The target was a BolA family transcriptional regulator from Alphaproteobacteria: MTTILTTIETKLRDAFSPSTLLVENESHLHAGHGGAAEHVAEHGNTPSHIHITIQAAQFSDLSRLARHRAVLDAIETEVAVLHAVRMTINPT

The starting design, and first baseline, was a 67-residue minibinder: PFNIDHAKRAILFDEDGNGTVYPDPRDGLRLLLNTPGAQIRPERDPRDDSLDIYALIDGRRYTLVIN

Folding the sequences together gives this model.
Amino acid sequence: MTTILTTIETKLRDAFSPSTLLVENESHLHAGHGGAAEHVAEHGNTPSHIHITIQAAQFSDLSRLARHRAVLDAIETEVAVLHAVRMTINPT
Amino acid sequence: PFNIDHAKRAILFDEDGNGTVYPDPRDGLRLLLNTPGAQIRPERDPRDDSLDIYALIDGRRYTLVIN
């Protein structure tokens, strides 16, 4: 069974060969917000909030904004159905 | 002029450079505008047609990049 989190992990491993990769569902931290029912109605039971921790050497040559754009470009389709994606992107 | 209806996303950066991506740019903007005590300064970035919003909240600096 392939989930959105698994798809994100696979795409990021393929794109960056990271030394650290963790994709966490944070939807439960936001369940009390007024947007949870709207998310389920629009996107079903997909996660609404995730946190991506990724460490890869190629980020050393990129600015903060460029790092975030590179990660987003690799997973654009998956991010489009989420409400928020928190990213911790490290070069080392 | 900047048109938020054409923006693809917003990214909210904290002081450490960690970013939160909002696929709907209005959600990121709404967060800043609804934050009590936030001191906000918008600025256009002509290089990539983005709107950069600098915010100071409780002594900490944030940057919301909308493009």

The site combined a helix with the edge of a strand. Binder Gly19 and Val21 made backbone hydrogen bonds with target Met87 and Val85, pairing the two proteins strand to strand. Binder Arg9, Ile11 and Phe13 covered the target helix at Arg64, Leu65, His68 and Leu72, while binder Asp48 formed a salt bridge with target Arg69. All structures and binding changes described here were computed, not measured in the lab.

## Mutant 1: Asp45Asn/Ser50Thr

Binder Asp45 and Ser50, on the third and fourth strands, had no lasting target contact. With both swapped, the binder was predicted to bind more avidly, and this became the baseline. Thr50 only grazed target Arg69 and Asn45 found no partner, so the contacts left the gain largely unexplained.

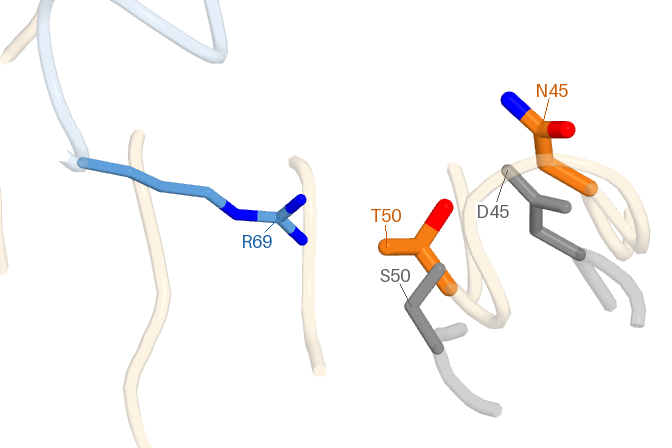
Ser50Thr and Asp45Asn with target Arg69, showing old side chains in gray, new ones in orange and target residues in blue. Each close-up shows one of several predicted models, with close polar atoms joined by dashes; a bond that most other predictions lack is treated as absent in the text.

## Mutant 2: Arg9Tyr/Thr50Ser

Binder Arg9, on the first strand, rested on target Leu72, and Thr50 grazed target Arg69. Predicted affinity came out about level, so the baseline stayed. Tyr9 still covered Leu72, Ser50 lost contact, and binder Asp48 and Asn67 gained hydrogen bonds to Arg69. Gains and losses may have cancelled.

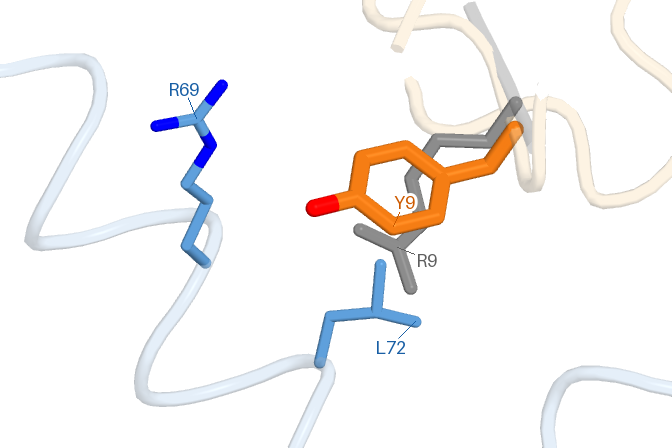
Arg9Tyr with target Arg69 and Leu72.

## Mutant 3: Gly17Tyr

Binder Gly17, on the second strand, brushed target Arg64 and His68. The predicted outcome was a loss of affinity, even though Tyr17 lay against Arg64. Glycine allows backbone shapes that other residues resist, so tyrosine may have strained the pairing strand.

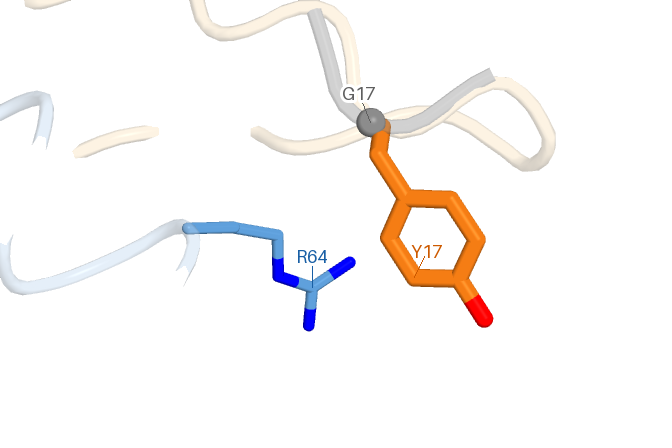
Gly17Tyr with target Arg64.

## Mutant 4: Asp16Phe/Pro23Asn

Of these binder loop residues, Asp16 had no regular partner and Pro23 leaned on target Val79. The swaps left predicted affinity much as it was and were not kept. Asn23 retained that contact and hydrogen-bonded to the target backbone at Val79, Leu82 and His83, while Phe16 stayed unengaged. The new bonds perhaps only repaid the cost of displacing water.

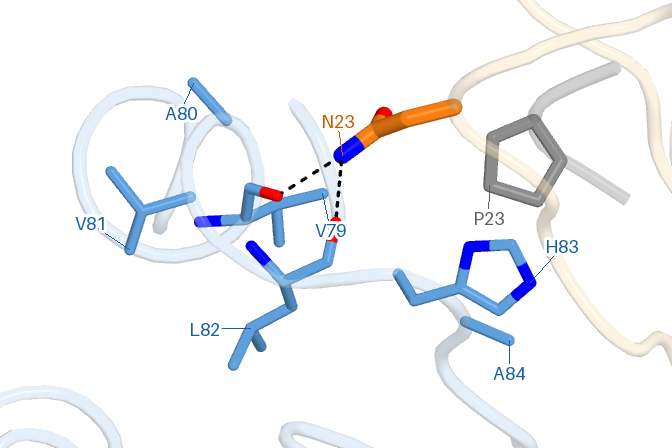
Pro23Asn with target Val79, Leu82, His83 and their neighbours.

## Mutant 5: Phe13Gln

Binder Phe13, on the first strand, nestled against target Arg64, Leu65 and His68. The swap was computed to be strongly destabilizing for binding. Gln13 scarcely reached those residues, suggesting that a flexible polar chain could not replace the ring's broad surface.

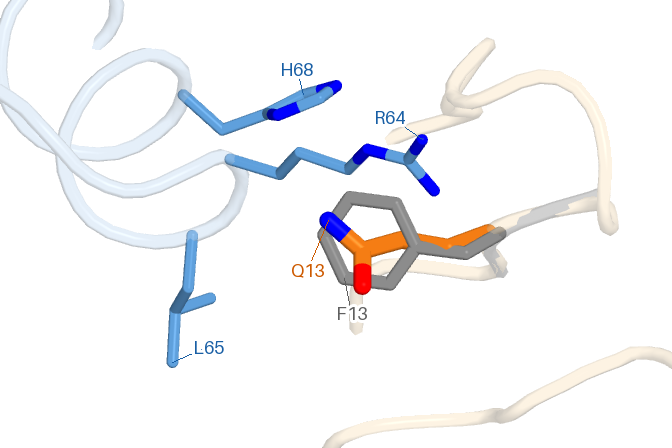
Phe13Gln with target Arg64, Leu65 and His68.

## Mutant 6: Asp49Arg

Binder Asp49, on the fourth strand, made no sustained target contact. With arginine there, the binder was expected to bind more avidly, and the swap joined the baseline. Arg49 made none either, so the effect was presumably indirect, perhaps through the adjoining binder loop.

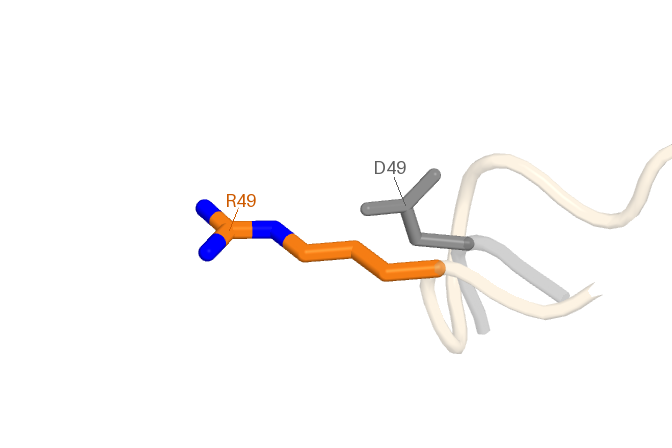
Asp49Arg, with no target residue near enough to draw.

## Mutant 7: Ile40Leu/Asn67Asp

Binder Ile40, on the third strand, lay outside the interface, and the terminal Asn67 brushed target Arg69. The pair gave roughly equal predicted affinity and was set aside. Asp67 formed a salt bridge with Arg69, but binder Phe13 lost its packing against target Leu65, possibly offsetting it. Leu40 found no partner.

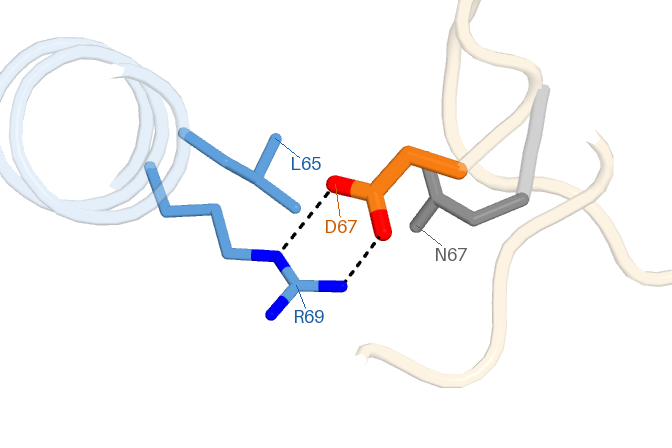
Asn67Asp with target Leu65 and Arg69.

## Mutant 8: Asn3Leu

Binder Asn3 sat in a loop with no persistent target contact. The prediction was a loss of affinity. Leu3 was equally uninvolved, and the contacts offered no explanation.

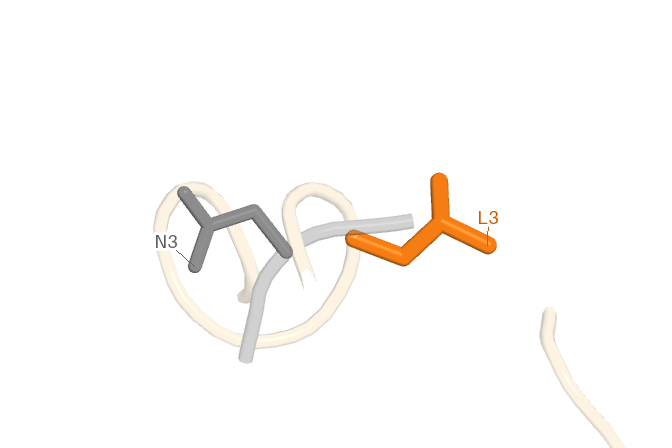
Asn3Leu, with no target residue within drawing range.

## Mutant 9: Arg9Lys/Phe13Asn

Binder Arg9 covered target Leu72, and Phe13 covered target Arg64, Leu65 and His68. These swaps sharply weakened predicted affinity, and the binder could not be placed reliably. Losing the ring was a likely cause, given Phe13Gln, though Lys9 may have contributed.

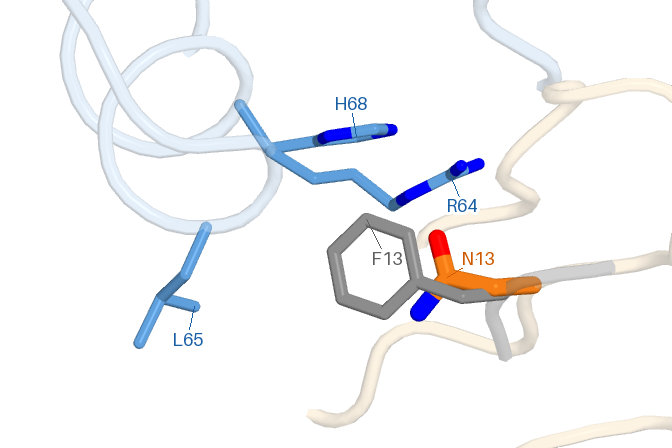
Phe13Asn with target Arg64, Leu65 and His68.

## Mutant 10: Asn45Asp/Asp48Asn

Binder Asn45 had no target partner, whereas loop residue Asp48 lay against target Leu65 and hydrogen-bonded through its backbone to target Arg69. The change was modelled as destabilizing for binding. Asn48 kept the packing but lost the bond, and Asp45 remained unengaged. Removing a negative charge near Arg69 may have hurt, but so may undoing the earlier swap at 45.

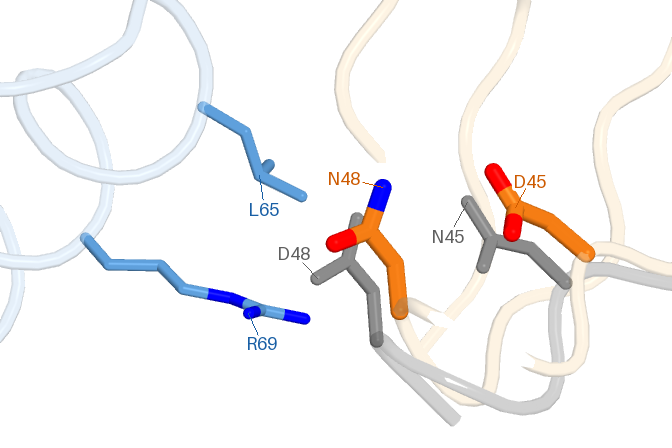
Asp48Asn and Asn45Asp with target Leu65 and Arg69.

## Mutant 11: Asp14Ser/Asn67Asp

Binder Asp14, on the first strand, skimmed target Arg64, as Asn67 did target Arg69. With these swaps, the binder was predicted to hold the target more tightly, and both entered the baseline.

Ser14 still only skimmed Arg64, while Asp67 made a salt bridge with Arg69. Binder Asn18 now met target Thr88 and hydrogen-bonded to the backbone of target Ile89, and binder Thr63 bonded to Arg64, although binder Phe13 stopped packing against target Leu65. The same bridge had brought no net gain alongside Ile40Leu, so Ser14 or the combination probably mattered.

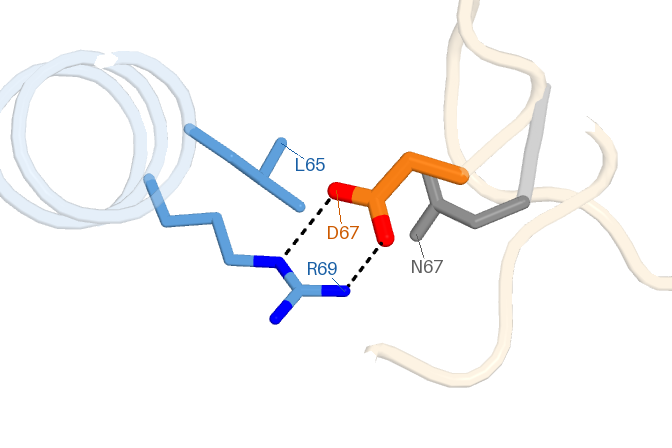
Asn67Asp with target Leu65 and Arg69.

## Mutant 12: Phe13Tyr/Asp67Gln

Binder Phe13 lay against target Arg64 and His68, and Asp67 paired with target Arg69. The swaps led to lower predicted affinity. Tyr13 kept the packing and hydrogen-bonded to His68, while Gln67 traded the salt bridge for a hydrogen bond and packing. Binder Asn18 and Gly19 lost their bonds to target Ile89 and His68. Either the missing charge or a hydroxyl competing for His68 could have been responsible.

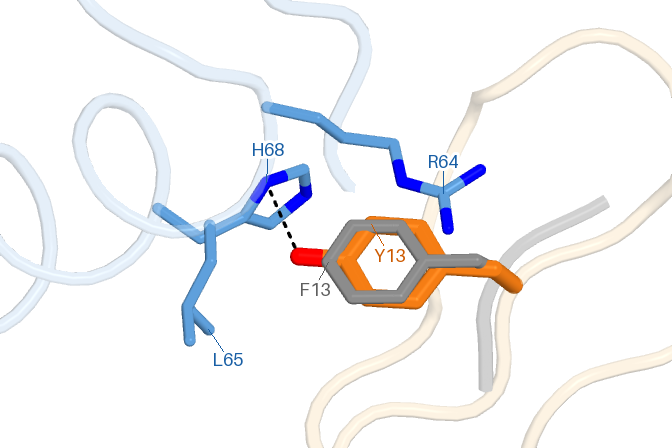
Phe13Tyr with target Arg64, Leu65 and His68.

## Mutant 13: Arg9Val/Asn18Gln

Binder Arg9 rested on target Leu72, near the like charge of target Arg69, and second-strand Asn18 held target Thr88 and Ile89. The computed outcome was a loss of affinity. Val9 hardly reached Leu72. Gln18 bonded to target Arg86 and Thr88 instead of Ile89, and binder Thr63 lost its bond to target Arg64. Side-chain length may have mattered at either position.

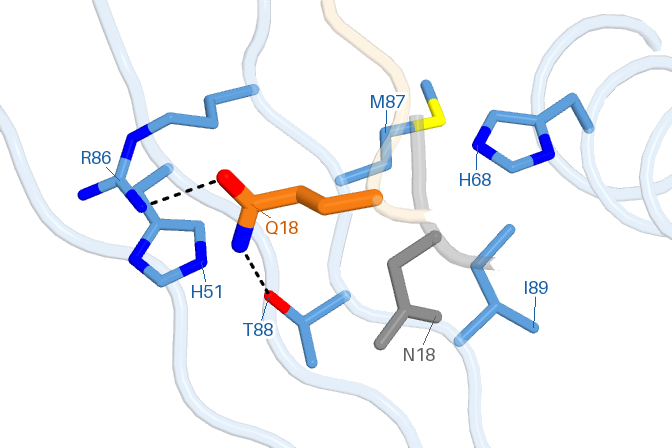
Asn18Gln with target residues including Arg86, Thr88 and Ile89.

## Mutant 14: Phe13Ala/Thr20Val

Binder Phe13 covered target Arg64 and His68, and second-strand Thr20 lay against target Arg86. The pair greatly weakened predicted affinity. Val20 preserved its contact, but Ala13 made none, and hydrogen bonds to target Arg64, His68 and Ile89 disappeared. The missing ring probably outweighed a new salt bridge between binder Arg9 and target Asp73.

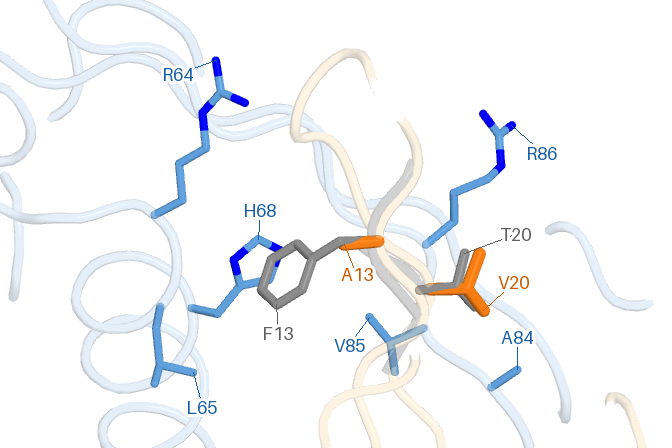
Thr20Val and Phe13Ala with target residues including Arg64, His68 and Arg86.

## Mutant 15: Asn18Ile/Tyr22Ser

Along the binder's pairing strand, Asn18 met target Thr88 and Ile89, and Tyr22 met target Ala84. The swaps were predicted to destabilize binding severely. No trustworthy arrangement emerged, so it was only a guess that both ends of the pairing had loosened.

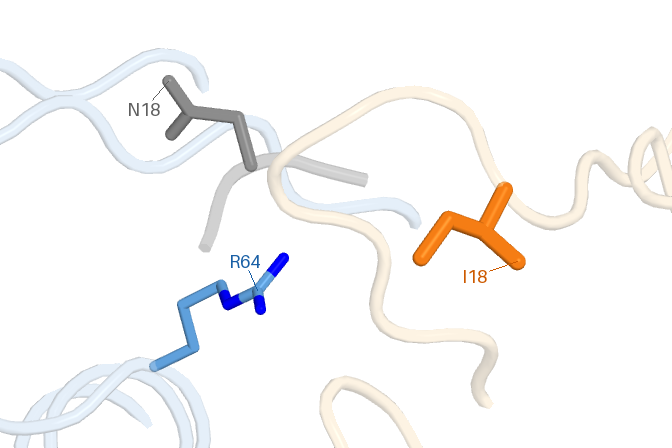
Asn18Ile with target Arg64, the old binder overlaid on the new pose.

## Mutant 16: Phe13Asp/Pro23His

Binder Phe13 sat against target Arg64 and His68, and Pro23 against target Val79. With both replaced, the binder was expected to bind far less avidly. Its position was too uncertain to read contacts from. The result matched the other losses of the ring, though His23's share was unknown.

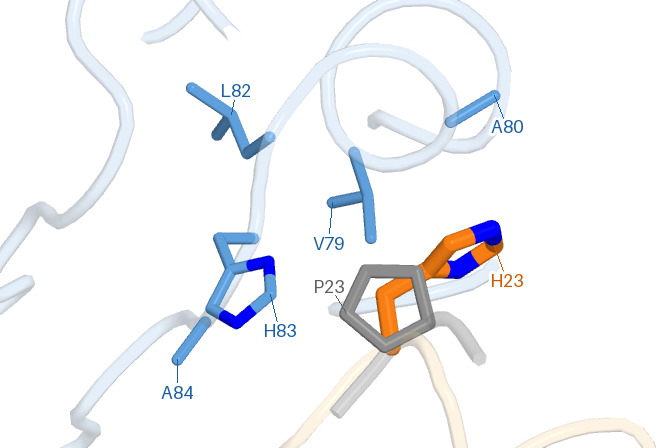
Pro23His with target Val79, Leu82, His83 and nearby residues.

## Mutant 17: Arg9Tyr

Binder Arg9 lay on target Leu72, close to positively charged target Arg69. Made alone, this swap lowered predicted affinity. Tyr9 kept the packing and removed the like charge, so the contacts did not explain the drop. The earlier parity had come with Thr50Ser and on a different baseline, and either could have masked a cost.

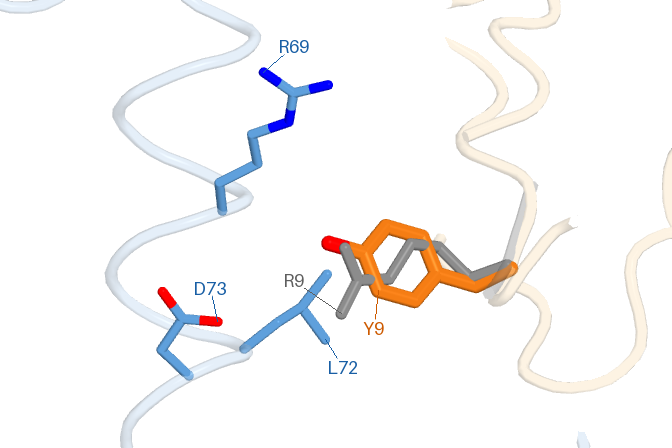
Arg9Tyr with target Arg69, Leu72 and Asp73.

## What the predictions favored

The best design was mutant 11, carrying Asp14Ser/Asp45Asn/Asp49Arg/Ser50Thr/Asn67Asp and predicted to bind far better than the start: PFNIDHAKRAILFSEDGNGTVYPDPRDGLRLLLNTPGAQIRPERNPRDRTLDIYALIDGRRYTLVID

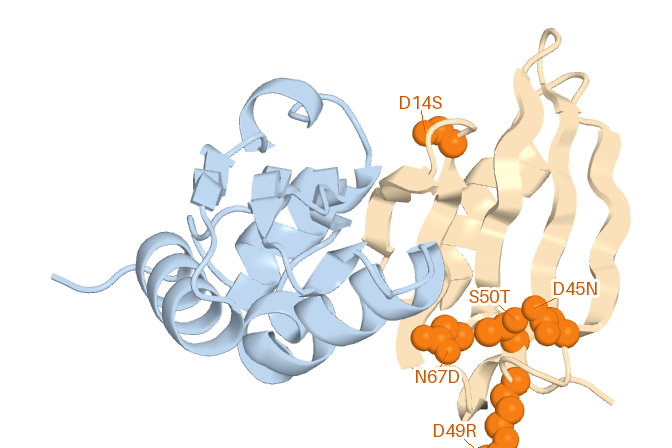
The final complex, with the target pale blue, the binder pale orange and side chains that differ from the start as orange spheres.

The predictions favored a binder that paired its backbone at Gly19 and Val21 with target Met87 and Val85, and covered the target helix with Arg9, Ile11 and Phe13. Phenylalanine at 13 was the clearest preference, since every mutant lacking an aromatic ring there fared far worse. Arginine at 9 and glycine at 17 each beat tyrosine in single swaps.

Evidence from paired swaps was less direct. It supported a short amide at binder position 18 to reach target Ile89, an aromatic at 22 over target Ala84, and acidic residues at 48 and 67 near target Arg69. Acidity was not favored everywhere: each predicted gain included removing a binder aspartate with little or no target contact, at 14, 45 or 49. The things to avoid, by these predictions, were losing the ring at binder position 13, adding bulk at 17, placing leucine at 3, and assuming that extra hydrogen bonds would mean tighter binding.